Biochemist: The target is a DUF2778 domain-containing protein from Pseudomonadota.

Target sequence: MSNNLRYSISDEMLYGSIGGKSFSMKAYSGGGRGSTANMELCDLRHWSSQKKAPPAFSRSDRGGPLPPGHYLVNYYGVHEHLGRCAELSQTLTSLLYSDPFSSIGLSVTERSGFFIHGRGPKGSDGCIVPDKATDLRALLDAIESSPSPILLTVYSEGMNAEKIDAARFFGNVG

Starting minibinder: MKDWEKELDKMEEAAIKELKKVYKLRLKKLIKKYKDLDKEKLKELVEKFEKHYEKKLKKIKKFFEIMRRWYARQEKRQ

In silico complex, binder last:
Amino acid sequence: MSNNLRYSISDEMLYGSIGGKSFSMKAYSGGGRGSTANMELCDLRHWSSQKKAPPAFSRSDRGGPLPPGHYLVNYYGVHEHLGRCAELSQTLTSLLYSDPFSSIGLSVTERSGFFIHGRGPKGSDGCIVPDKATDLRALLDAIESSPSPILLTVYSEGMNAEKIDAARFFGNVG
Amino acid sequence: MKDWEKELDKMEEAAIKELKKVYKLRLKKLIKKYKDLDKEKLKELVEKFEKHYEKKLKKIKKFFEIMRRWYARQEKRQ
């Protein structure tokens, strides 16, 4: 049985199934707490050394959402600063085969340290933060108990996982 | 020694070997594709390519560290 989560950047929804249990919850990534995710921080140009993040602390300037692509979801436990959370890592395939230096461009985000965690005093710089603590608790319980790896696909309106992966491999990074 | 630990060591070794293979192939193609570029710019591209490879290697090692932590947690549950 596949364990799959999806996060829609445009809909701000985290959903899918883990161990046959369905999930669907409102969650933000980048922004939150009165801030809006900066969509320019999602594209390939953001993780290029030739692009800088805009100044934070407005609705459009708080770090960007989790970049589109595929991630492996692992139960972390209790993080010193984030509380109970799950850790996100890029897939091995993405790490092995991305190539940001070809003219058809493959890129892997330079950003790191992404988690699924509870609300803090500020918005997110890319971590996925469910709105409701009960939704987070149920999700983390399922992640912790999963006997199989969990794949997370991050996308935005008008994109799909294959197109997002192709854009990461063939996008213009300078 | 635990079976999953040996398997993850084997997979990590294979992944690093594959990354080295991909790196060598793509470096060769990068140099061939941009051979007419100014030599200083080509050197800069090669240096950026090498730094990117180093970052990928660190992320691969981190990936397997995370997987080891996950398997260790599952083993305690059983």
């Amino acid at each position: 049985m596949s364990n799959n989560l999806r996060y829609s950047i445009s809909d701000e929804m985290l959903y899918g199934s883990i161990g046959g249990k369905s999930f669907s919850m409102k969650a933000y990534s980048g922004g939150g707490r009165g801030s809006t995710a900066n969509m320019e921080l999602c594209d390939l140009r953001h993780w290029s050394s030739q692009k800088k993040a805009p100044p934070a602390f407005s609705r459009s300037d708080r770090g960007g959402p989790l970049p589109p692509g595929h991630y492996l979801v692992n139960y972390y436990g209790v993080h010193e600063h984030l509380g109970r959370c799950a850790e996100l890592s890029q897939t091995l395939t993405s790490l092995l085969y991305s190539d940001p230096f070809s003219s058809i461009g493959l890129s892997v985000t330079e950003r790191s340290g992404f988690f699924i965690h509870g609300r803090g005093p500020k918005g997110s710089d890319g971590c996925i933060v469910p709105d409701k603590a009960t939704d987070l608790r149920a999700l983390l319980d399922a992640i912790e108990s999963s006997p199989s790896p969990i794949l997370l696909t991050v996308y935005s309106e008008g994109m799909n996982a294959e197109k997002i992966d192709a854009a990461r491999f063939f996008g213009n990074v300078g | 020694m635990k079976d999953w630990e040996k398997e993850l060591d084997k997979m990590e070794e294979a992944a690093i070997k594959e990354l080295k293979k991909v790196y060598k192939l793509r470096l060769k193609k990068l140099i061939k594709k941009y051979k007419d570029l100014d030599k200083e710019k080509l050197k800069e591209l090669v240096e950026k390519f090498e730094k990117h490879y180093e970052k990928k290697l660190k992320k691969i090692k981190k990936f397997f560290e995370i997987m080891r932590r996950w398997y260790a947690r599952q083993e305690k549950r059983q």

Structural biologist: All structures and changes in binding here come from computation, not measurement.

Biochemist: After mutating the binder's Phe63 to Ala, how does it compare with the starting design?

Structural biologist: It is predicted to bind far worse. Phe63, on the binder's second helix, rests against target Leu72 and Leu92, and with alanine no reliable pose emerges. A methyl group probably cannot cover those hydrophobic side chains.

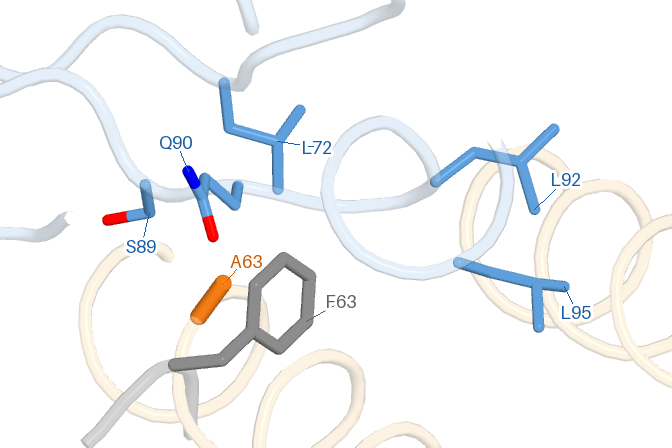
Phe63 to Ala, with the old side chain gray, the new one orange, and target residues including Leu72 and Leu92 blue. Here and below, any dashes link polar atoms that lie close in one sampled model; the text counts only contacts that most of the models share.

Biochemist: Tell me what Phe63 to Asp does to affinity.

Structural biologist: It lowers predicted affinity sharply, leaving the binder's placement uncertain. Aspartate would put a charge where the ring meets the target's leucines, which is likely costly.

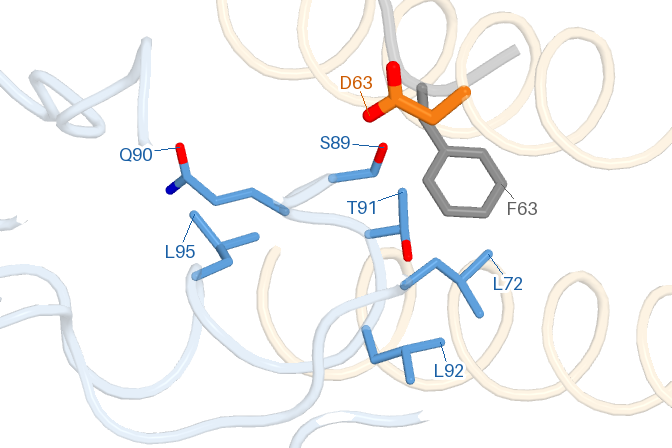
Phe63 to Asp, near target Leu72 and Leu92.

Biochemist: In which direction does His52 to Phe push binding?

Structural biologist: Upward, in the prediction. This second-helix histidine touches target loop residues Pro100 and Phe101; phenylalanine keeps Pro100 and trades Phe101 for Thr109 and Glu110. A less polar ring may fit this surface better. The variant becomes the parent sequence for the next step.

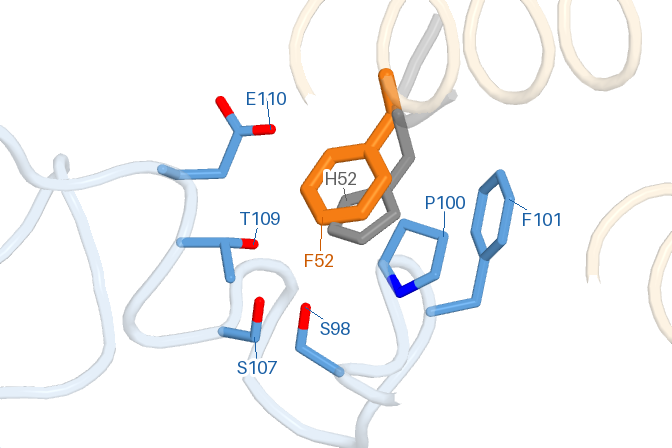
His52 to Phe, near target Pro100, Phe101, Thr109 and Glu110.

Biochemist: With Leu19 to Phe, Leu30 to Pro and Gln74 to Leu, how does it compare with that parent?

Structural biologist: Modelled binding is far worse. In the parent these residues touch target Leu96, Phe101 and Pro147, respectively; the variant has no dependable pose. Proline could disrupt the first helix, but this step cannot separate the three mutations.

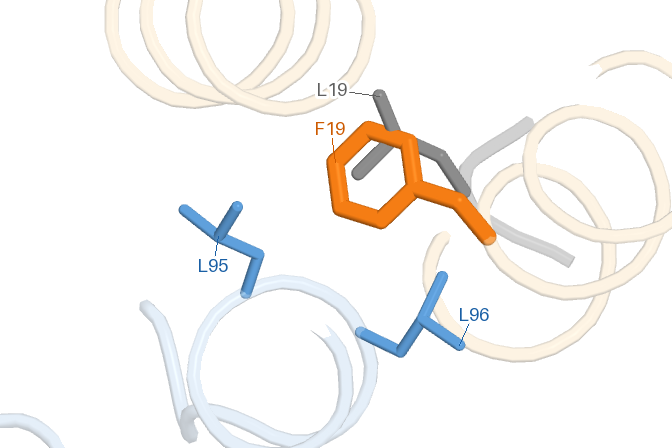
Leu19 to Phe, near target Leu95 and Leu96.

Biochemist: What does Ile60 to Tyr do to affinity?

Structural biologist: It greatly lowers computed affinity. Ile60, on the second helix, nestles among target Leu92, Leu95 and Leu96, whereas the tyrosine variant cannot be placed confidently. Its large, polar-tipped ring may not fit there.

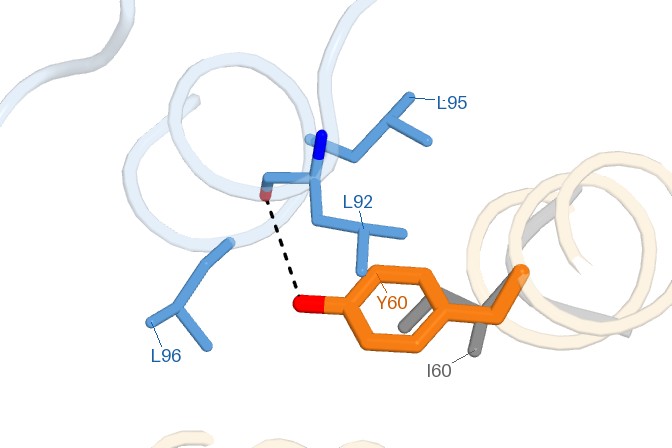
Ile60 to Tyr, near target Leu92, Leu95 and Leu96.

Biochemist: Which way does Phe49 to Tyr move binding?

Structural biologist: Predicted binding stays about level, so the parent stands. Either ring reaches from the second helix to target Pro100 and Phe101, and the hydroxyl seems to add little.

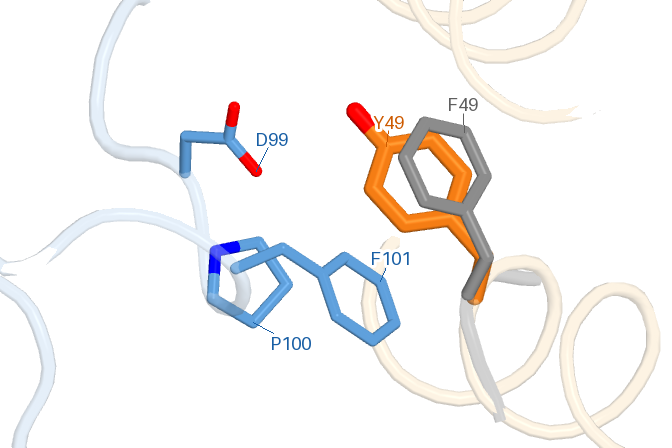
Phe49 to Tyr, near target Asp99, Pro100 and Phe101.

Biochemist: Following Leu19 to Tyr, Phe63 to Ile and Arg77 to Asp, how does the binder compare?

Structural biologist: It is expected to bind far worse. In the parent, Leu19 meets target Leu96, Phe63 meets target Leu72 and Leu92, and Arg77 hydrogen-bonds to the target backbone from Glu144 to Ser146. No trustworthy pose remains, and no single mutation can be blamed.

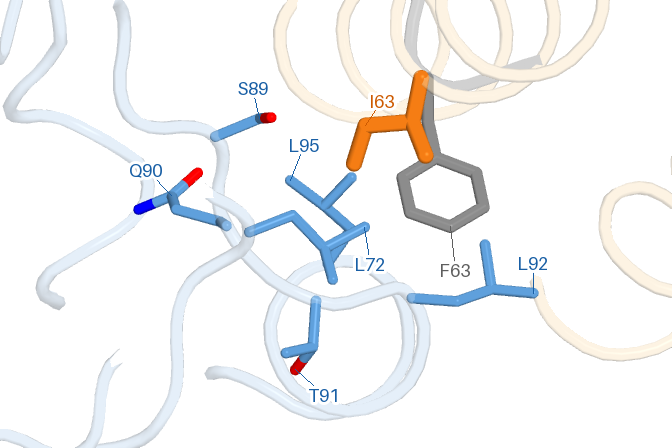
Phe63 to Ile, near target Leu72 and Leu92.

Biochemist: Tell me how Ile60 to Pro affects affinity.

Structural biologist: Predicted affinity falls steeply, with no convincing bound arrangement. Proline lacks the backbone hydrogen a helix needs, so it may distort the segment where isoleucine meets the target's three leucines.

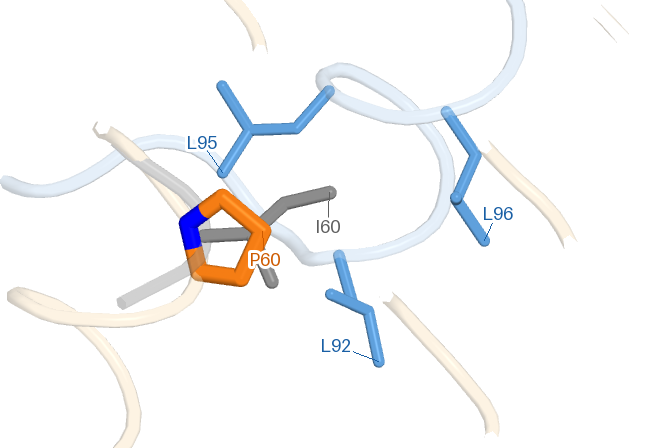
Ile60 to Pro, near target Leu92, Leu95 and Leu96.

Biochemist: Where does Tyr53 to Phe push binding?

Structural biologist: Downward, as modelled. Tyr53, on the second helix, touches target Pro100, while phenylalanine makes no lasting contact. The hydroxyl apparently helps engage that loop.

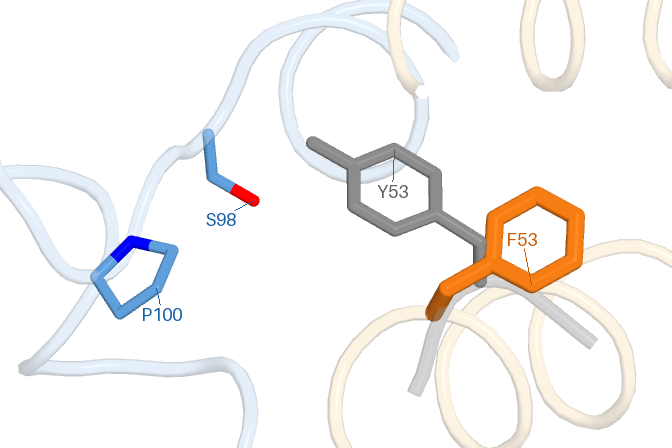
Tyr53 to Phe, near target Ser98 and Pro100.

Biochemist: How does Lys59 to Arg compare with the parent sequence?

Structural biologist: It is predicted to bind comparably, so lysine stays. This second-helix lysine lies against target Leu95 and hydrogen-bonds to the backbone of Thr109. Arginine adds bonds to target Gln90 and the backbone of Glu110 and Arg111, yet these bring no evident gain.

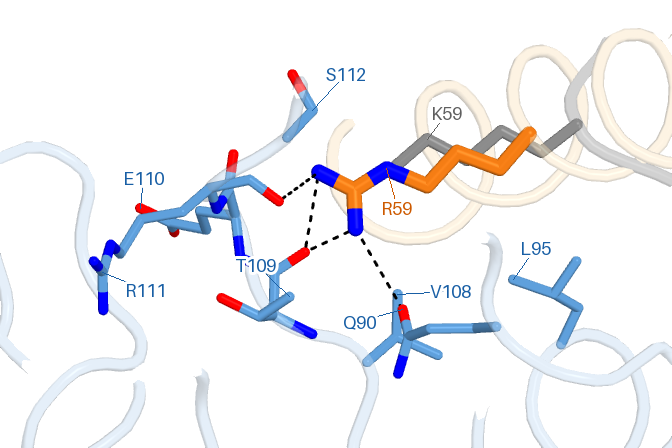
Lys59 to Arg, near target Gln90, Leu95 and Thr109 through Arg111.

Biochemist: What does Arg77 to Phe do to affinity?

Structural biologist: It leaves computed affinity roughly unchanged and is not kept. Arginine, near the binder's C-terminus, bonds to the target backbone from Glu144 to Ser146, while phenylalanine finds no stable partner. Those bonds look dispensable in this variant.

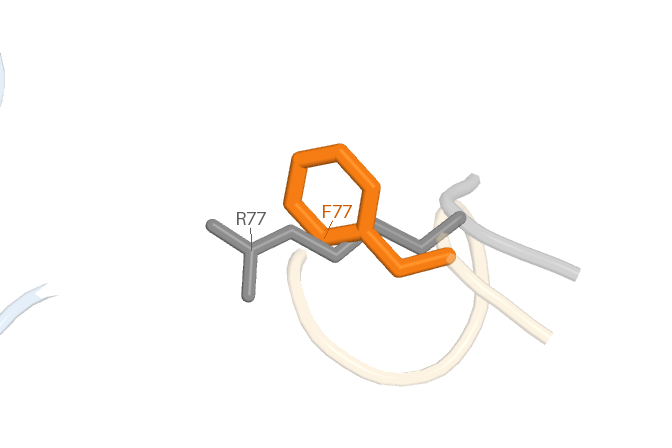
Arg77 to Phe, with no target residue close enough to show.

Biochemist: In which direction does Trp70 to Phe move binding?

Structural biologist: Strongly upward in the prediction, and it joins the parent sequence. Tryptophan, late in the second helix, touches target Asn74, Pro147, Ser148 and Pro149; phenylalanine keeps only the last two. Elsewhere, binder Phe52 picks up target Phe57. The smaller ring may let the helix settle better, though the contacts alone don't explain so large a gain.

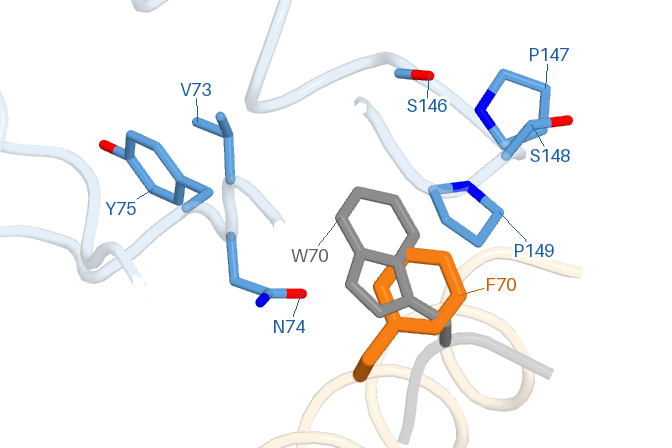
Trp70 to Phe, near target Asn74, Pro147, Ser148 and Pro149.

Biochemist: After Arg69 to Glu, how does the binder compare?

Structural biologist: Its modelled binding is far worse. Arg69, on the second helix, forms a salt bridge with target Glu87. Glutamate holds no steady contact, plausibly because like charges repel. Binder Phe52 also loses target Phe57, Val108 and Glu110.

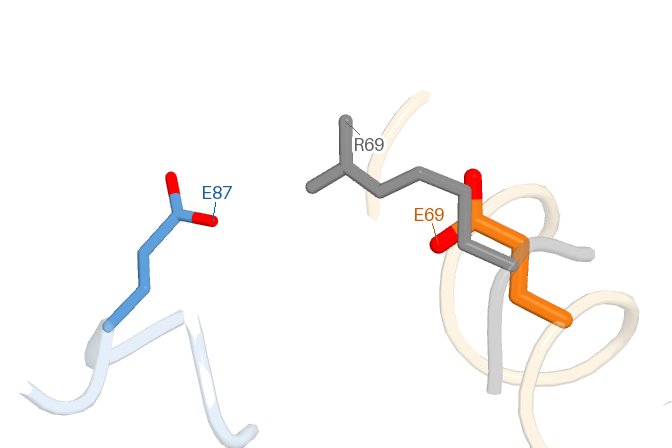
Arg69 to Glu, near target Glu87.

Biochemist: Tell me what Glu18 to Ile, Lys48 to Tyr and Phe63 to Tyr do together.

Structural biologist: They raise predicted affinity, and all three enter the parent sequence. On the first helix, Ile18 still touches target Leu96 and Tyr97 but gives up glutamate's hydrogen bond to Tyr97. On the second, Lys48 has no regular partner, whereas Tyr48 hydrogen-bonds to target Ser48 and lies against Phe101, Glu110 and Phe169. Binder Tyr63 keeps target Leu72 and Leu92 and adds Leu95. Binder Tyr34 also gains target Asp165 and Ala166. Broader packing may help, but no mutation earns the credit alone.

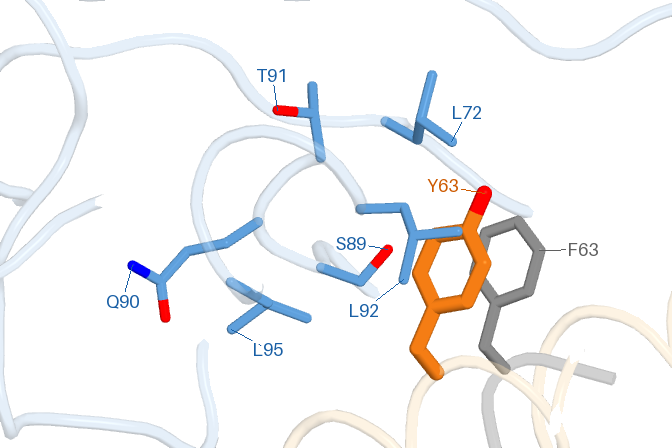
Phe63 to Tyr, near target Leu72, Leu92 and Leu95.

Biochemist: Which way does Gln74 to Ile push binding?

Structural biologist: Hardly anywhere, by the prediction, so glutamine stays. Both residues reach target Pro147 from late in the second helix. Glutamine's hydrogen bond to the target backbone at Ser146 disappears at little apparent cost.

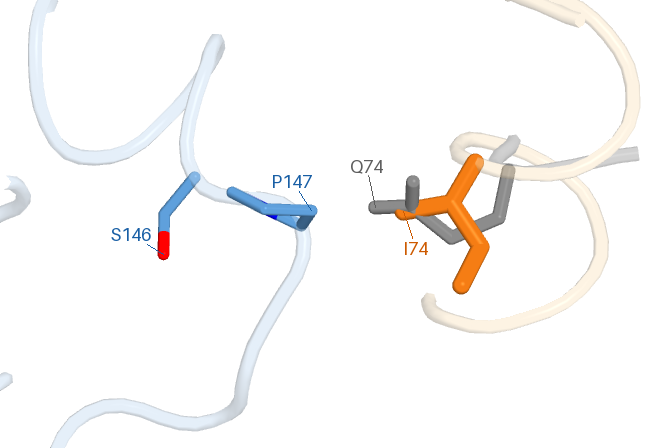
Gln74 to Ile, near target Ser146 and Pro147.

Biochemist: With Phe52 to Leu, Lys56 to Phe and Ile60 to Thr, how does the binder fare against the parent?

Structural biologist: It is predicted to bind far worse. Phe52 touches target Leu44, Asp99, Pro100 and Glu110, of which leucine retains only Pro100. Phe56 exchanges lysine's hydrogen bonds to the target backbone at Leu95 and Ser98 for contact with Val108. Thr60 only grazes target Leu92 and Leu95, where isoleucine sits against Leu95. Binder Val22 and Arg26 also stop packing against target Tyr97. Any of these changes could contribute.

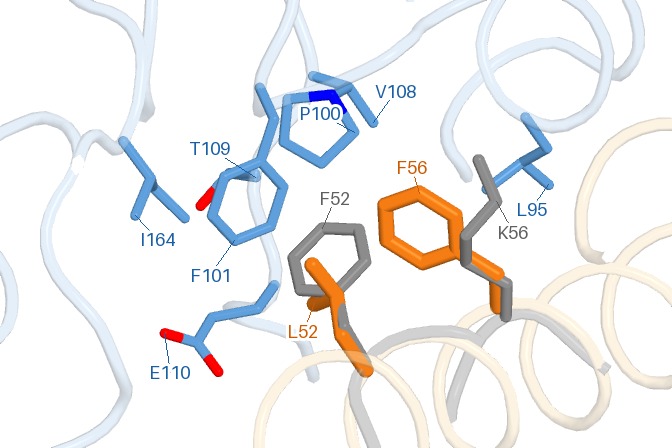
Phe52 to Leu and Lys56 to Phe, near target Leu95, Pro100, Val108 and Glu110.

Biochemist: What does Arg77 to Asn do to affinity?

Structural biologist: It lowers computed affinity greatly. Arginine bonds to the backbone of target Glu144 and touches Ser145; asparagine holds neither, and binder Arg26 loses target Ser102. Since phenylalanine also loses this position's contacts in an earlier parent without penalty, the contacts don't explain the drop.

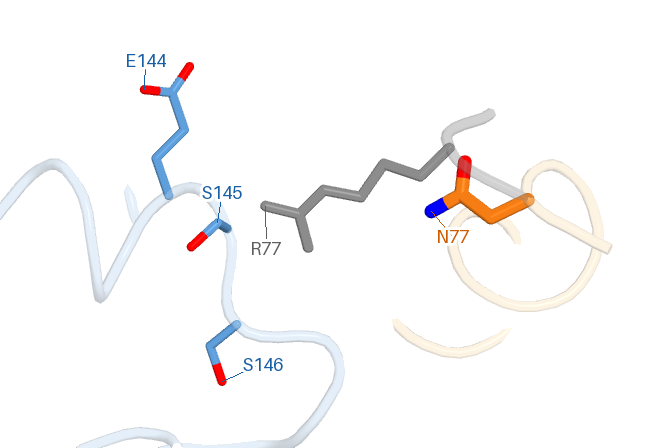
Arg77 to Asn, near target Glu144, Ser145 and Ser146.

Biochemist: Which design comes out best overall?

Structural biologist: The one carrying Glu18 to Ile, Lys48 to Tyr, His52 to Phe, Phe63 to Tyr and Trp70 to Phe. It is predicted to bind far better than the start, with a confidently modelled interface.

Final sequence: MKDWEKELDKMEEAAIKILKKVYKLRLKKLIKKYKDLDKEKLKELVEYFEKFYEKKLKKIKKYFEIMRRFYARQEKRQ

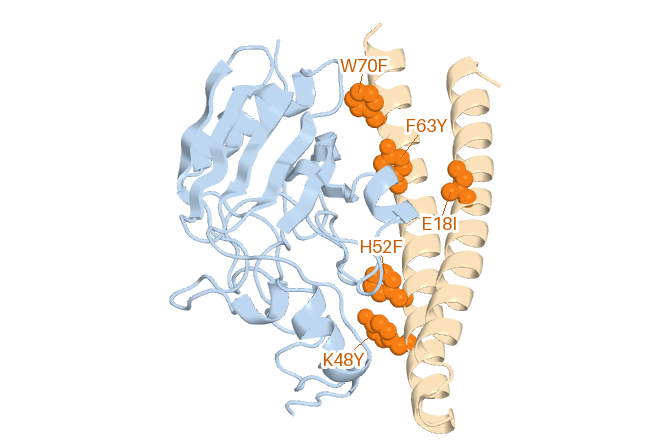
The final complex, with the target pale blue, the binder pale orange, and side chains that differ from the start as orange spheres.

Biochemist: What does this target want from a binder?

Structural biologist: The predictions favor hydrophobic cover for target Leu72, Leu92 and Leu95, from an aromatic ring at binder position 63 and isoleucine at 60. Alongside, binder Ile18, Leu19 and Val22 cover target Leu96 and Tyr97. Around the target loop from Asp99 to Phe101, they favor binder aromatics: Phe52, Tyr53 with its hydroxyl, either Phe or Tyr at 49, and possibly Tyr48. At binder position 70, beside target Pro149, they prefer phenylalanine to tryptophan.

Positive charges face the target's acids, with binder Lys62 and Arg69 at target Glu87 and binder Arg26 at target Asp99, while binder Lys56 and Lys59 bond to the target backbone. In the binder, the predictions argue against alanine or aspartate at 63, tyrosine or proline at 60, charge reversal at 69 and asparagine at 77.